Nanobody edits against a DUF6998 domain-containing protein

The target was a DUF6998 domain-containing protein from Actinomycetes.

Target sequence: MAKIDFELGKLGVRDLLRLELAITAELRGRGLVRTNNKPLGDIAECVVWRARGGVLEPNSTKSHDITTVDGRRIQVKAMGGRAAGPAAKFSPFRSIDFDSAIFLVFDVDCELAEAYEVPAKSVCEQIRFVAHVNGRQPTLREVRALGTDVVDEIRTAYSGLDVDVV

Starting nanobody, numbered sequentially along the chain: QVQLQESGGGLVQAGGSLRLSCAASGTGFRINGMGWYRQAPGKEREFVAAIYASGSTRYADSVKGRFTISRDNAKNTVYLQMNSLKPEDTAVYYCAVAVRFLRTGEQNMYWGQGTQVTVSS

All structures and binding outcomes described here were computed, and none was measured.

1. N32->T + G35->L ranked worse than the starting nanobody, which served as the reference. In CDR1, N32 had rested against target W49 and G53, while G35 had only grazed target V69. The mutant could not be placed on the target with confidence. Threonine branches close to the backbone and leucine adds bulk where there was no side chain, so either could have disturbed the fit.

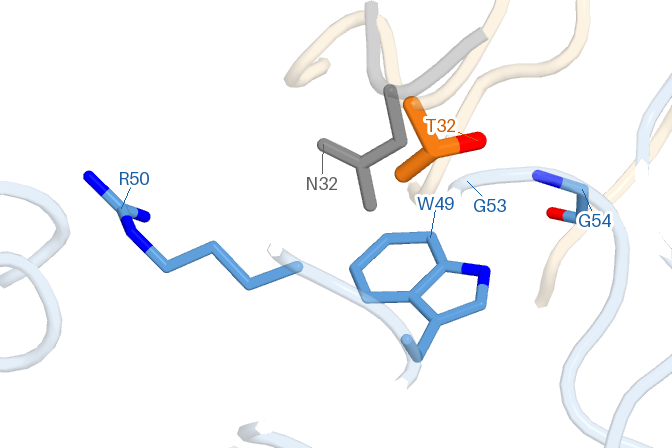
N32->T overlaid on the reference pose near target W49 and G53, with the old side chain gray, the new one orange and target residues blue. The close-ups each come from a single predicted structure, whose polar contacts are dashed; the text goes by what most predictions agree on, which may be fewer bonds.

2. G33->E + R100->G underperformed in silico. G33 of CDR1 had skimmed target G53, G54 and V69, and R100 of CDR3 had lain against target W49. No reliable pose emerged. Glutamate may have crowded a close, uncharged approach, while glycine removed the long side chain that had covered part of the tryptophan.

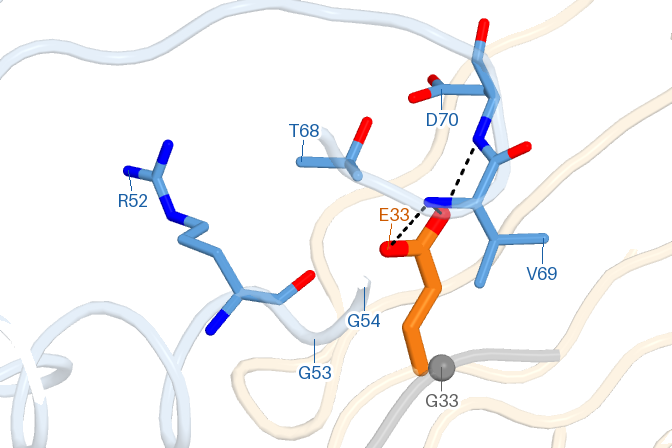
G33->E beside target G53, G54 and V69.

3. A53->S + Q107->R was predicted to be damaging. A53 of CDR2 had made faint contact with target R50 and A51. Q107 of CDR3 had leaned on target W49 and L56 and hydrogen-bonded to the L56 backbone. The mutant's placement was uncertain, but a long, charged arginine might have suited that largely nonpolar patch poorly, and serine offered no added hydrophobic surface.

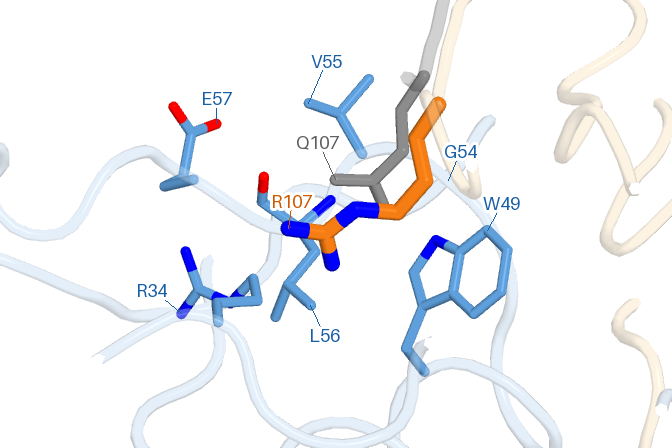
Q107->R overlaid on the reference pose near target W49, V55 and L56.

4. With G33->K + R100->F, predicted affinity fell. Phenylalanine might in principle have stacked on target W49, where binder R100 had lain, but the model found no convincing arrangement. Both charges had now fared poorly at binder position 33, which suggested a shortage of room beside target G53 and G54, although R100 had been changed both times too.

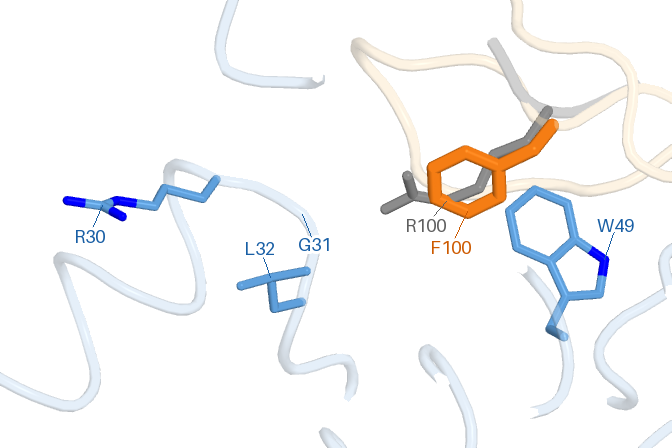
R100->F overlaid on the reference pose near target L32 and W49.

5. Y52->F + R58->Y made the nanobody less likely to bind, by the model. Both CDR2 residues had engaged target D70, Y52 through a hydrogen bond and R58 through a salt bridge. Y52 had also contacted target R52 and T68. The edits removed a hydroxyl and a positive charge, and the pose became uncertain. Losing these partners for the aspartate probably outweighed any relief of repulsion between binder R58 and target R72.

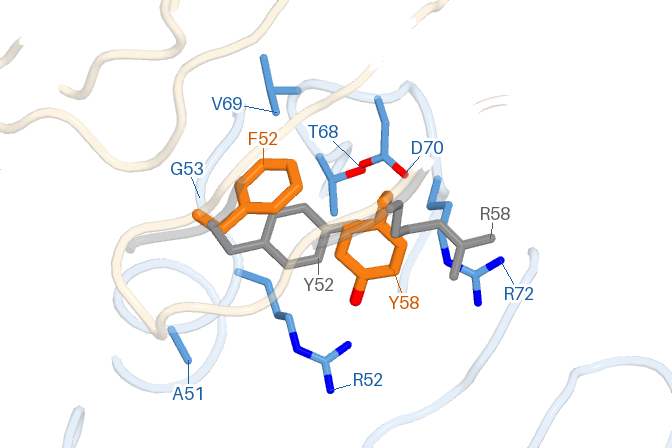
Y52->F + R58->Y overlaid on the reference pose around target R52, T68, D70 and R72.

6. N32->K + G33->I ranked below the reference. These CDR1 neighbors had faced target W49 and the adjoining G53–G54 loop, and the mutant gave no dependable complex. Target glycines leave backbone exposed and let a partner come very close. A long lysine and a branched isoleucine plausibly obstructed that approach.

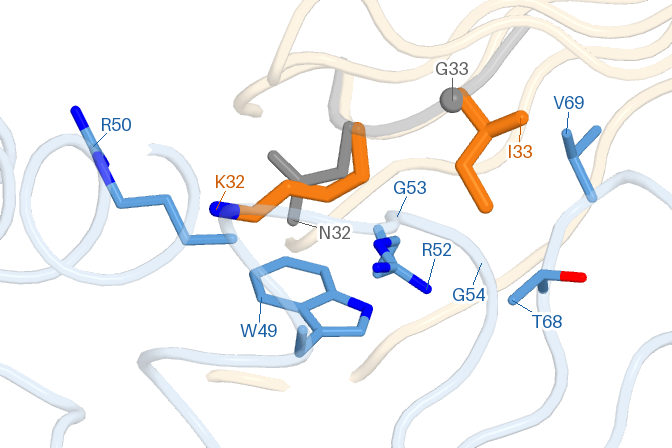
N32->K + G33->I overlaid on the reference pose near target W49, G53, G54 and V69.

7. G35->R + L102->F was less likely to bind, by the model. Binder G35 had sat at the fringe of target V69, and L102 of CDR3 had touched V166 at the target's C terminus. The mutant's binding mode was unresolved. Phenylalanine kept position 102 hydrophobic, whereas arginine put bulk and charge next to a valine. That made position 35 the likelier cause, though the edits were not tested separately.

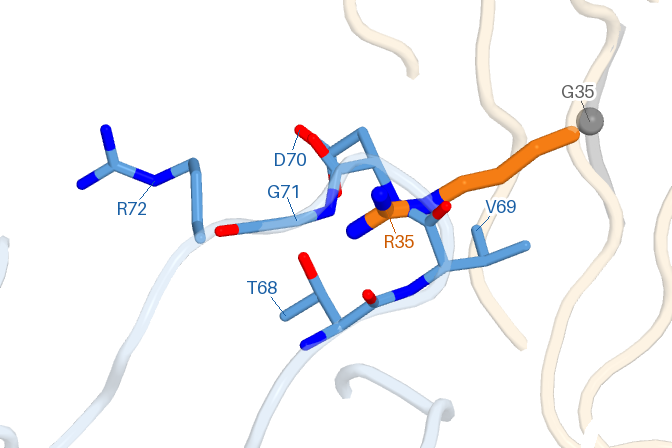
G35->R overlaid on the reference pose near target V69 and D70.

8. Predicted affinity dropped with M34->I + R100->F. M34 of CDR1 had only brushed target V69, while binder R100 had covered part of target W49. The model could not settle on a pose. Position 34 usually points into a nanobody's core, so isoleucine might have shifted CDR1 from within. Alternatively, a rigid ring may have been a poor substitute for the flexible arginine.

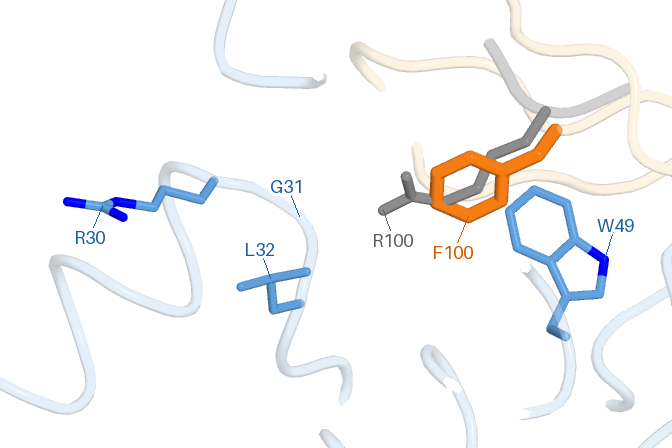
R100->F overlaid on the reference pose, with target R30, L32 and W49 drawn.

9. R30->D + G35->I underperformed the reference in silico. R30 of CDR1 had formed a salt bridge with target D164, despite lying near the like-charged target R50. No trustworthy complex was obtained. Aspartate could have repelled D164, but this was also the third poorer mutant to fill the space left by binder G35 near target V69.

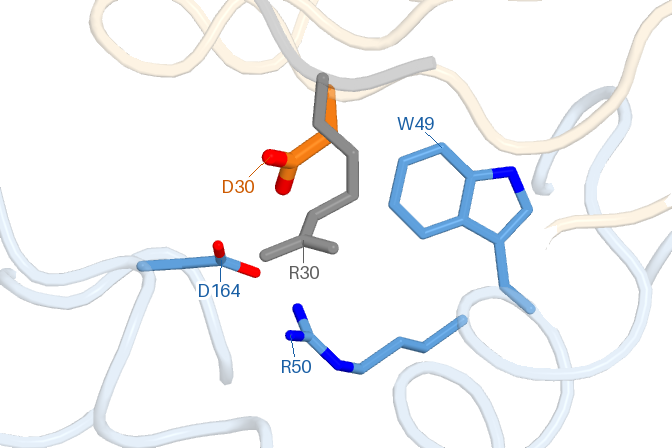
R30->D overlaid on the reference pose near target R50 and D164.

10. S56->W + A98->V ranked worse. S56 of CDR2 had hydrogen-bonded to target E153, and A98 of CDR3 had fitted against target G54. The mutant's position on the target was left in doubt. Tryptophan replaced a small hydroxyl with a large, uncharged ring beside the glutamate, and valine may have been too wide for the close contact with glycine.

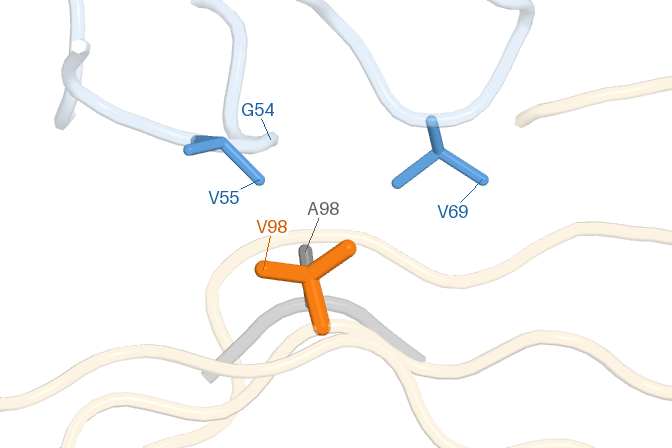
A98->V beside target G54, V55 and V69.

11. The model predicted G33->S + Y52->L to be damaging. Leucine lacked both the ring that binder Y52 had set among target R52, T68 and D70 and the hydroxyl available to bond with D70. Serine added a small side chain facing target G53 and G54. With no credible pose, the effects could not be separated, but both replacements of Y52 had now coincided with poorer predictions.

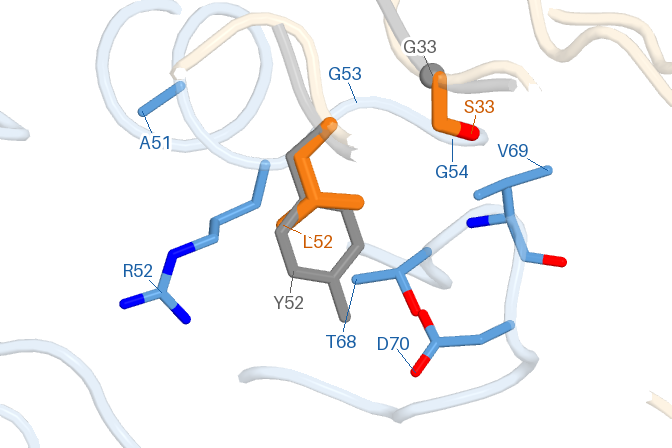
G33->S + Y52->L overlaid on the reference pose near target R52, G53, T68 and D70.

12. A53->L + Q107->T outperformed the reference in silico and took its place. Binder L53 lay against target R50, which alanine had scarcely reached, presumably using the nonpolar stem of the arginine. Binder T107 kept the contact with target W49 and the hydrogen bond to the target L56 backbone. Elsewhere, binder A50 moved from target D70 to V69, binder Y52 traded its packing against D70 for a hydrogen bond to the V69 backbone, and binder M109 met target G54. The salt bridge from binder R30 to target D164 was lost. The gain seemed to reflect a small resettling of the interface, attributable to neither edit alone.

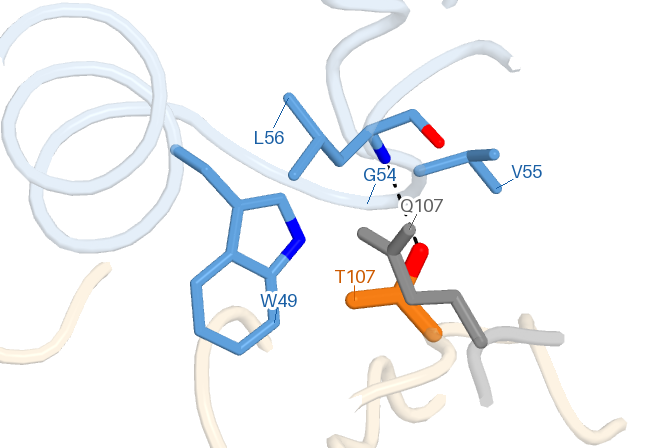
Q107->T beside target W49, G54, V55 and L56.

13. I31->V + N108->G was predicted to be advantageous, and the mutant became the reference. Position 31 of CDR1 had no consistent contact with the target before or after, and position 108 of CDR3 only skirted target G54 and V55 in both forms. The new contact was between binder M109 and target V55. Glycine may have let CDR3 relax toward the target, but the edited residues' own contacts did not explain the result.

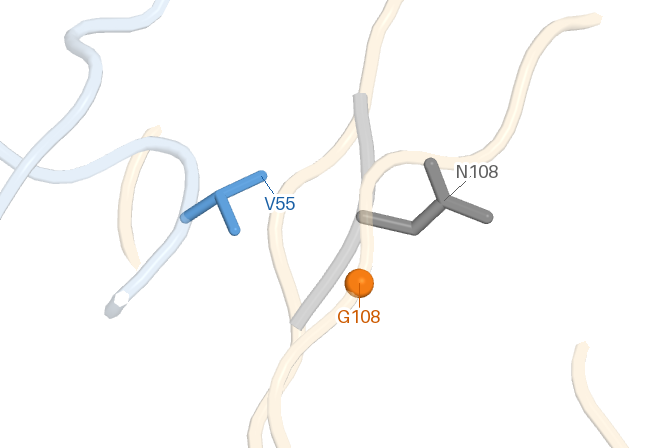
N108->G beside target V55.

14. R30->A + G108->A was predicted to be tolerated, ranking about level with the reference, and was not carried forward. Alanine at binder position 30 gave up the remaining contact with target D164, while A108 stayed at the margin of target G54. Unless the edits offset each other, the arginine had been contributing little by this stage.

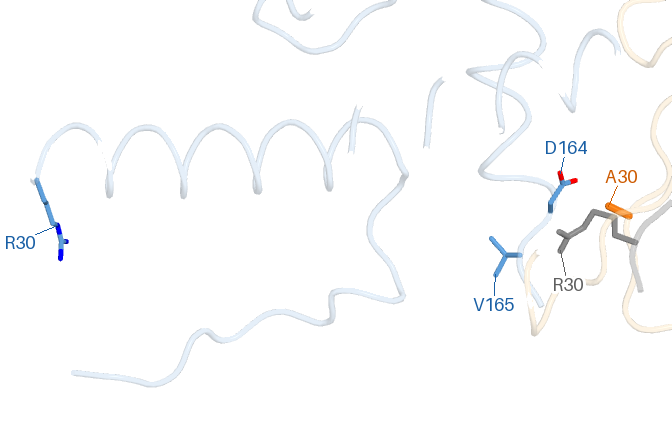
R30->A near target D164 and V165.

15. Predicted affinity fell with L53->M + T107->Y, and the reference was kept. Methionine retained only a trace of the contact that binder L53 had made with target R50. Binder Y107 spread over target W49, V55 and L56 but lost the hydrogen bond to the L56 backbone. The broader aromatic contact apparently did not make up for that bond and the looser fit at R50.

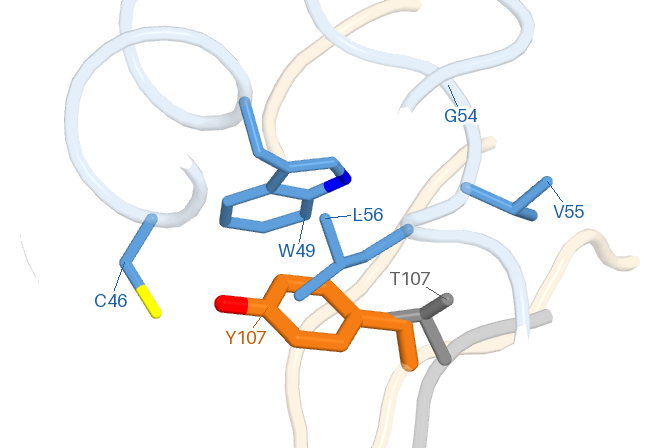
T107->Y beside target W49, V55 and L56.

16. S54->L + S56->R ranked better and became the reference. Both CDR2 serines had bonded to target E153 in the starting design, but by now neither held a consistent contact. Binder L54 settled against helical target residues T156 and A157. Binder R56 formed a salt bridge with target E153 and lay along target R52 despite their like charges. Binder Y52 regained contact with target T68, and binder R30 left target D164. The longer side chains probably helped by reaching a helix that the serines no longer engaged.

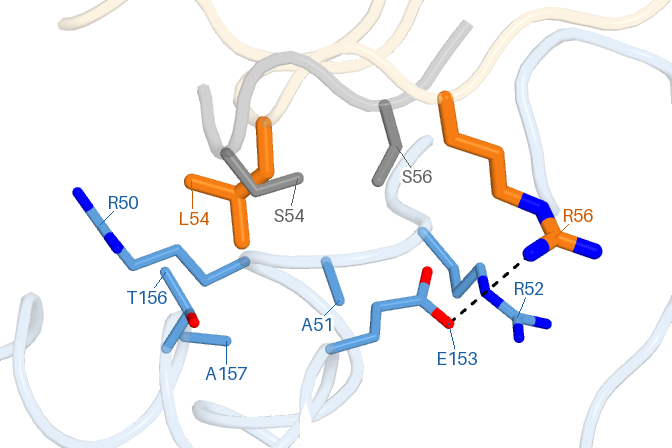
S54->L + S56->R near target R52, E153, T156 and A157.

The best design overall carried I31->V + A53->L + S54->L + S56->R + Q107->T + N108->G. It ranked far better than the starting nanobody, and its interface was predicted with confidence.

Final sequence: QVQLQESGGGLVQAGGSLRLSCAASGTGFRVNGMGWYRQAPGKEREFVAAIYLLGRTRYADSVKGRFTISRDNAKNTVYLQMNSLKPEDTAVYYCAVAVRFLRTGETGMYWGQGTQVTVSS

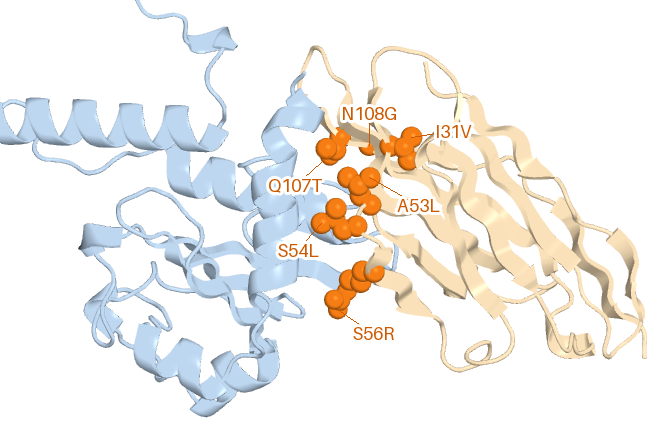
The whole final complex, with the target pale blue, the binder pale orange and the side chains that differ from the start as orange spheres.

The predictions favored a binder that stayed small opposite the target's G53–G54 loop and V69. In the final model, binder G33 made a backbone-to-backbone hydrogen bond with target G53, and binder A98 fitted against target G54. Around target V69 and D70, the favored residues were binder Y52 with its hydrogen bonds and R58 with its salt bridge, supported by framework Y37 and F47 and by the nonpolar A50 and M109. Target W49 was covered by binder N32, R100 and T107, the last also bonding to the target L56 backbone.

Along the target's helices, the predictions favored more reach from CDR2: leucine at 53 against target R50, leucine at 54 against target T156 and A157, and arginine at 56 for target E153. Contact with target D164 appeared dispensable.

The model disfavored mutants that enlarged binder G33, G35 or A98, replaced N32 or R100, removed the polar partners of target D70, or put arginine or tyrosine at binder position 107. Because every edit came in a pair, these were inferred preferences rather than isolated effects.